# Mutating a minibinder against a Streptomyces LysM protein

The target is the peptidoglycan-binding protein LysM from Streptomyces cyaneofuscatus, or possibly one domain of it. The site takes in a loop near its N-terminus, the adjoining strands and one face of a helix.

Target sequence: MLKHIESVGLGRPDVFPEVQDDKITLKGKAGSQEEKEKLILASGNINGVATVDDQITVTGPAAQAARFVTVKADDNLPAIAESAYGDANKFRKVFEANRPMLGHPDKIYPGQVLRLTD

The starting binder, 66 residues long: SIIDESELSKVILIPLSENSYFLMFRYKGDLYFAFFKSDFEPKNDEDIFEVINELFENGFYYKLKR

Modelled complex:
Amino acid sequence: MLKHIESVGLGRPDVFPEVQDDKITLKGKAGSQEEKEKLILASGNINGVATVDDQITVTGPAAQAARFVTVKADDNLPAIAESAYGDANKFRKVFEANRPMLGHPDKIYPGQVLRLTD
Amino acid sequence: SIIDESELSKVILIPLSENSYFLMFRYKGDLYFAFFKSDFEPKNDEDIFEVINELFENGFYYKLKR
């Protein structure tokens, strides 16, 4: 924290959350569909949040939206990958799409929301 | 520093893009989150602690109501 707070410190965000009870509304702009999806994922996984209302405008190139799934009791990434891609061996693909919220492929918990890319 | 590092727990940093981040943490029992931009990627606990300090100094955070 030397002399350039703007240069080494925090810049202002392009996304502005509004919180009411257990709902988060996300407004503003994201530079890509992937960034928007990560914002939704992060906000939806906050403890106590039940709903994310996405009002974000994507300003970058169009991209295909990812799918979201909620982890169920006794789920594991291979089972999720089998269901999502027809191939349990693609569990690493699921893990990488959700880093760093997922720290280990074996550590997922019921209620977590995961992003599935194509 | 205006925060007590020993009262921080459950810190999660999520890179959203090259210079955009989401941070969630528990401090003195309350849950906080923030969206911020930084030209430097926070890479270790000390970097993240400095980010949290700046968020608190500038009021650049949201507290989740329980």

All structures and binding effects here come from computation, with nothing measured.

At the outset, the binder's sheet lies against target Pro17, Val19, Leu39, Ala42 and Ile46, while its helix meets target Leu10. Each variant is compared with the baseline, the best design so far.

## Phe36 to Tyr

Given Phe36 to Tyr, the model expects essentially unaltered binding. Either ring packs against target Leu10, so the hydroxyl seems tolerated. Binder Val51 and Glu54 pick up target Val8 without evident benefit, and Phe36 stays.

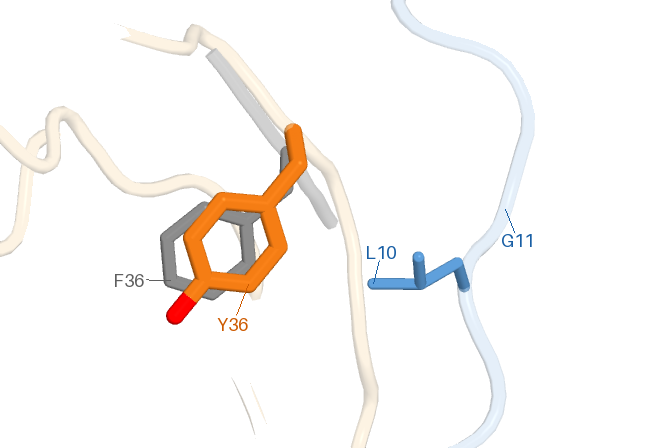
Phe36 to Tyr beside target Leu10 and Gly11, with the old side chain gray, the new one orange and target residues blue. Only one of the repeated predictions is pictured each time, with dashes for its possible hydrogen bonds; the description keeps to bonds found in a majority of the models.

## Leu64 to Ile

Upon mutating Leu64 to Ile, the complex is predicted to form about as readily. The side chain exchanges target Val19 for Ile46, apparently an even trade of hydrophobic partners. The baseline keeps Leu64.

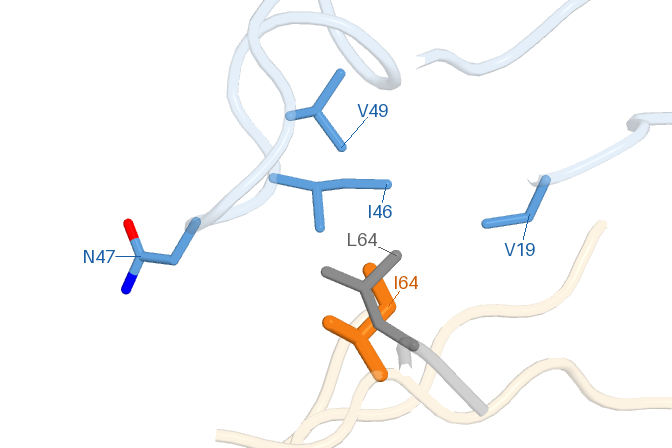
Leu64 to Ile, with target Val19, Ile46, Asn47 and Val49.

## Leu13 to Pro, Phe35 to Arg, Leu55 to Phe

Relative to the baseline, Leu13 to Pro, Phe35 to Arg and Leu55 to Phe weaken the predicted interaction, leaving no reliable pose. Leu13 only grazed target Pro100, but proline can disrupt a strand. Arginine brings charge to where Phe35 covered target Pro17 and Leu39, and Phe55 adds bulk by Leu10. Any could be responsible, and none is kept.

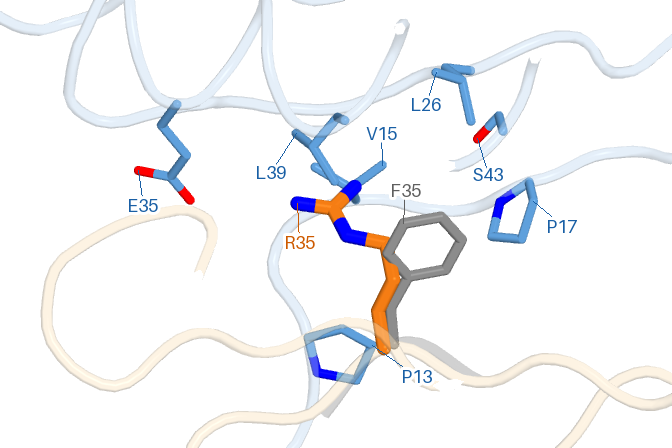
Phe35 to Arg, laid onto the earlier pose, near target Pro13, Pro17, Leu26 and Leu39.

## Leu55 to Arg

As a result of Leu55 to Arg, predicted affinity decreases, and the binder cannot be placed with confidence. Leu55 lay against target Leu10, a nonpolar contact that a long, charged side chain probably serves poorly. Leucine stays.

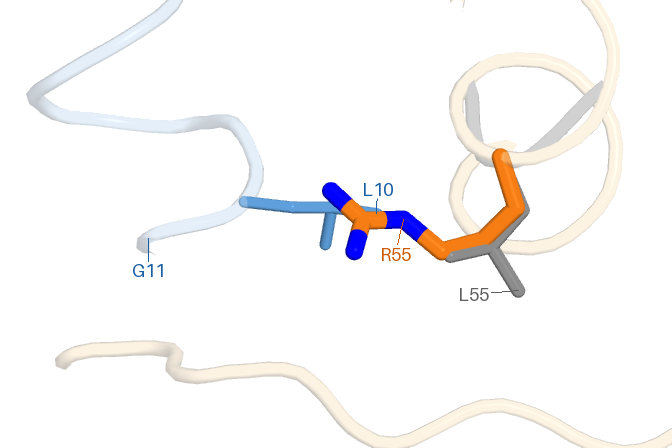
Leu55 to Arg, laid onto the earlier pose, by target Leu10 and Gly11.

## Pro15 to Asp

With Pro15 to Asp, computed binding comes out about equal to the baseline. Packing against target Pro100 gives way to a hydrogen bond with target Lys38 that involves backbone. The two may offset each other, and Pro15 remains.

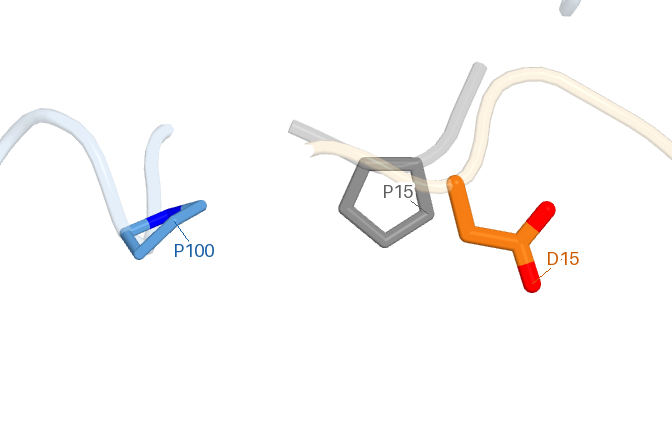
Pro15 to Asp beside target Pro100.

## Leu16 to Trp, Phe33 to Leu, Asp39 to Gln

Given Leu16 to Trp, Phe33 to Leu and Asp39 to Gln, the model expects diminished binding and finds no convincing pose. Leu16 rested on target Lys38 and Leu39, Phe33 spanned Pro17, Val19, Ile24 and Ile46, and Asp39 merely brushed Ser7. Reshaping the two hydrophobic residues seems the likelier cause, though neither is isolated. All three are dropped.

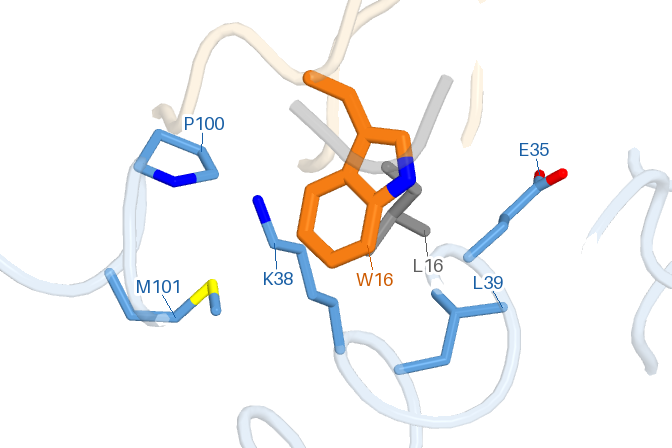
Leu16 to Trp among target Glu35, Lys38, Leu39, Pro100 and Met101.

## Lys37 to His

Upon mutating Lys37 to His, the complex is predicted to form less readily, with no dependable pose. Lys37 packed against target Gly11, shared a backbone-to-backbone hydrogen bond with it, and made a salt bridge to Asp14. Histidine, shorter and mostly neutral, is unlikely to sustain that bridge. Lysine stays.

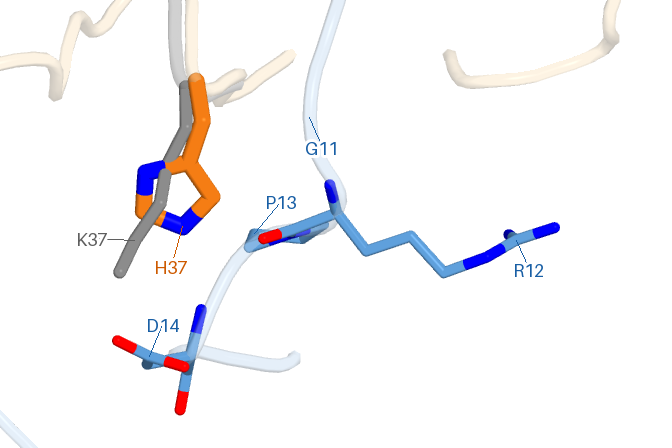
Lys37 to His, laid onto the earlier pose, with target Gly11, Arg12, Pro13 and Asp14.

## Phe36 to Arg, Phe40 to Lys, Glu54 to Gln

Relative to the baseline, Phe36 to Arg, Phe40 to Lys and Glu54 to Gln make the modelled interaction weaker and the pose uncertain. Phe36 and Glu54 both contacted target Leu10, while Phe40 skimmed Val8. Replacing two rings with cations plausibly spoils this nonpolar patch, but the effects cannot be separated. The set is discarded.

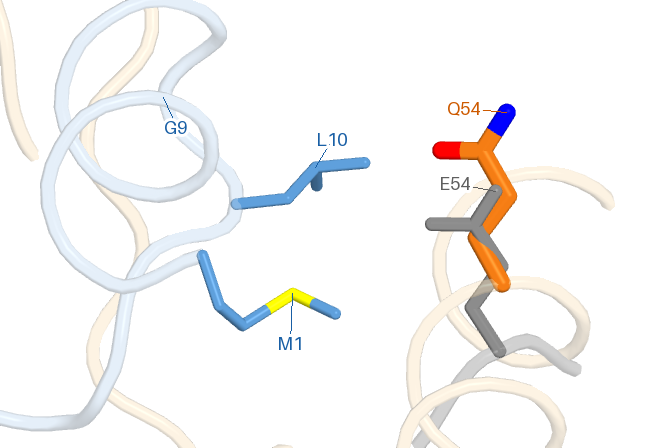
Glu54 to Gln near target Met1, Gly9 and Leu10.

## Lys37 to Tyr

As a result of Lys37 to Tyr, computed affinity falls, again without a trustworthy pose. Tyrosine could in principle keep the backbone bond to target Gly11, but has no positive charge for Asp14. Together with the histidine result, this suggests a need for lysine's charge or flexibility, and Lys37 is retained.

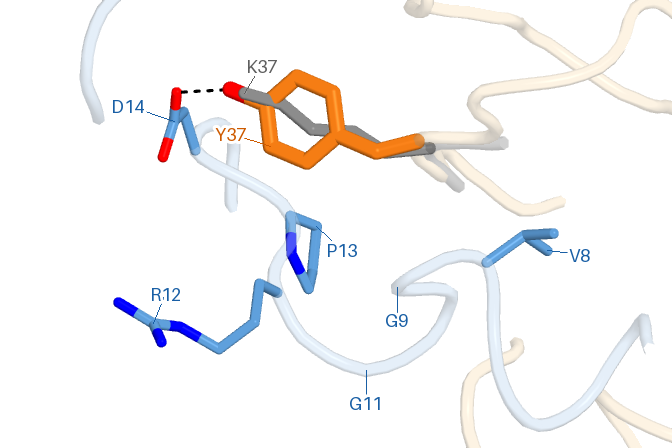
Lys37 to Tyr by target Gly11, Arg12, Pro13 and Asp14.

## Phe35 to Ala, Phe40 to Leu, Leu55 to Gln

With Phe35 to Ala, Phe40 to Leu and Leu55 to Gln, predicted binding comes out weaker, and no pose is well defined. Alanine would leave target Pro17 and Leu39 less covered, and glutamine puts a polar group by Leu10. Phe40 had little contact to lose. Blame cannot be assigned, and the baseline stands.

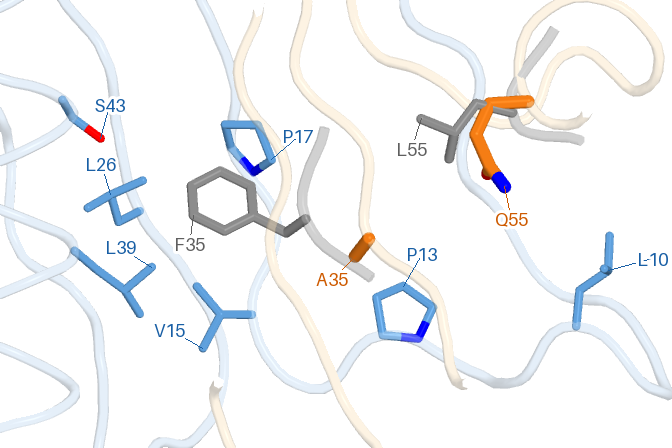
Phe35 to Ala and Leu55 to Gln, with target Leu10, Pro17 and Leu39.

## Met24 to Asn

Given Met24 to Asn, the model expects improved binding. Both side chains pack against target Ile46, so the contacts do not explain the gain. This variant becomes the baseline.

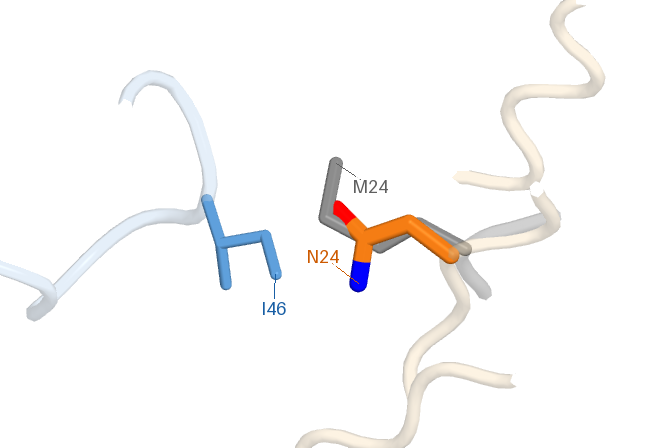
Met24 to Asn beside target Ile46.

## Phe60 to Met

Upon mutating Phe60 to Met, the complex is predicted to form more readily. This loop residue lies against target Arg12 before and after, while binder Ile14 loses target Met101. A flexible methionine may fit the arginine better, though the contacts alone give no reason. Met60 is carried forward.

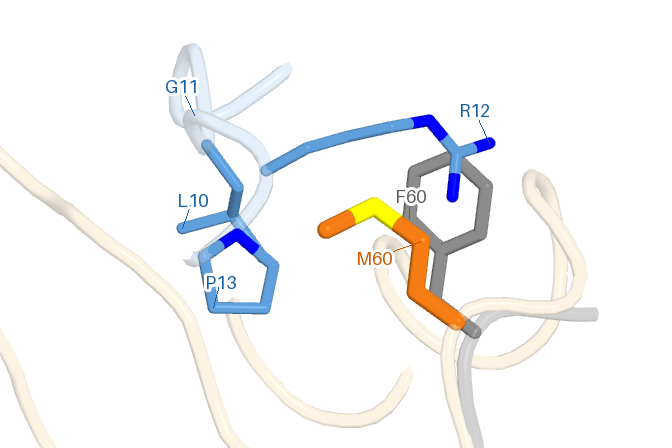
Phe60 to Met, with target Leu10, Gly11, Arg12 and Pro13.

## Ser38 to Ala

Relative to the baseline, Ser38 to Ala makes the predicted interaction neither stronger nor weaker. Either residue only brushes target Leu10, so the hydroxyl probably contributes little. Ser38 stays.

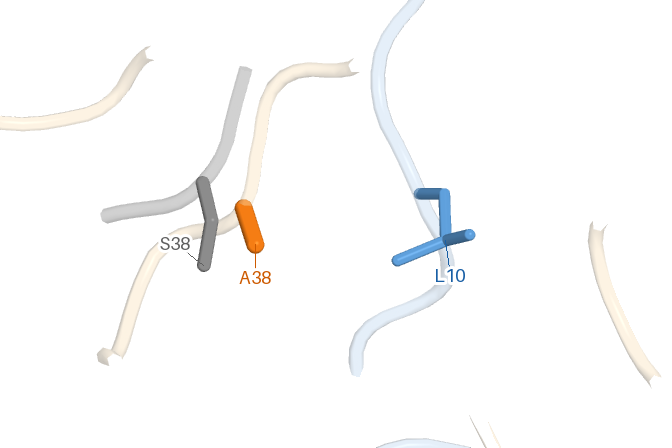
Ser38 to Ala near target Leu10.

## Leu31 to Thr, Phe35 to Ile, Asn58 to Gln

As a result of Leu31 to Thr, Phe35 to Ile and Asn58 to Gln, predicted affinity increases greatly. Thr31 largely withdraws from target Ile46 and Asn47, where leucine packed. Ile35 keeps the baseline's contacts with Pro13, Pro17 and Leu39 but gives up Leu26. Gln58 grazes Arg12, as asparagine did, and now Ile5.

Elsewhere, binder Phe22 gains target Ser43, Tyr62 takes over target Val19 from Leu64, and Ser17 loses target Glu35. Smaller side chains may let the sheet seat better, with isoleucine preserving a hydrophobic cover that arginine and alanine would not. No single mutation can be credited, and all three enter the baseline.

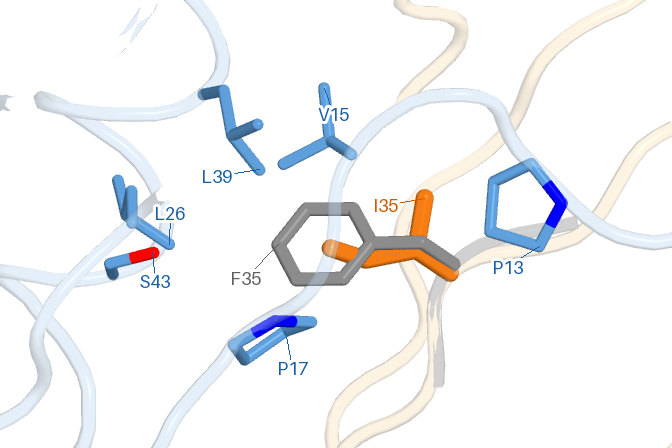
Phe35 to Ile among target Pro13, Val15, Pro17, Leu26, Leu39 and Ser43.

## Ile14 to Trp, Leu16 to Val, Gln58 to Tyr

With Ile14 to Trp, Leu16 to Val and Gln58 to Tyr, modelled binding comes out weaker than for the baseline. Trp14 reaches beyond target Ala42 to Leu41, Asn45 and Met101, and Val16 adds Glu35 to Lys38 and Leu39. Tyr58 makes no lasting contact, while binder Ser17 regains target Glu35 and Leu64 meets Val49. The broader contact does not explain the decline, and the mutations are dropped.

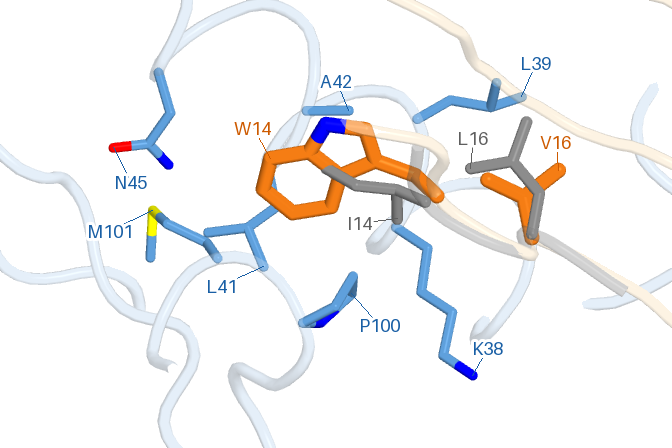
Ile14 to Trp and Leu16 to Val, with target Lys38, Leu39, Leu41, Ala42, Asn45 and Met101.

## Arg26 to Val

Given Arg26 to Val, the model expects much the same binding. Neither side chain steadily touches the target, and a new contact between binder Leu64 and target Val49 brings no clear benefit. Arg26 remains.

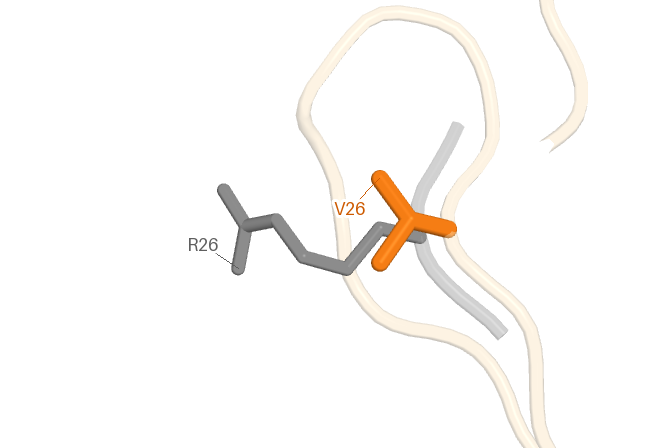
Arg26 to Val, with no target residue close enough to draw.

## The final design

The best design combines Met24 to Asn, Leu31 to Thr, Phe35 to Ile, Asn58 to Gln and Phe60 to Met. It is predicted to bind far better than the starting binder, with a confidently modelled interface.

Final sequence: SIIDESELSKVILIPLSENSYFLNFRYKGDTYFAIFKSDFEPKNDEDIFEVINELFEQGMYYKLKR

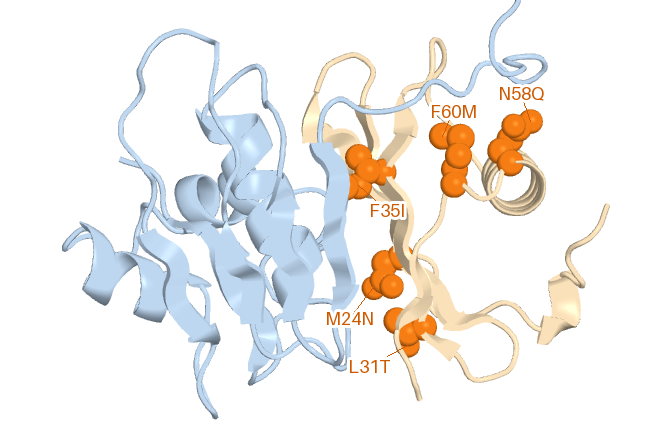
The final complex, target pale blue and binder pale orange, with side chains that differ from the start as orange spheres.

## What the target asks of a binder

The predictions favor a hydrophobic sheet face. Binder Phe33 and Ile35, flanked by Tyr62 and Leu64, cover the patch formed by target Pro17, Val19, Leu39 and Ile46, while Ile14, Leu16 and Phe22 lie along the target helix. Target Leu10 is best met by an aromatic at binder position 36 and leucine at 55, with Val51 and Glu54 alongside. Lysine is favored at 37, where it pairs with target Gly11 and Asp14.

The model also prefers Asn24 by target Ile46, Met60 by target Arg12, and Thr31, Ile35 and Gln58 as a set. Binder positions 15, 26, 38 and 64 tolerate the one substitution tried at each.

The clearest things to avoid are arginine at 55 and histidine or tyrosine at 37. Charge at 35 or 36, alanine at 35 and tryptophan at 14 or 16 are suspect, though seen only in combinations. Extra contacts alone do not improve predicted binding here.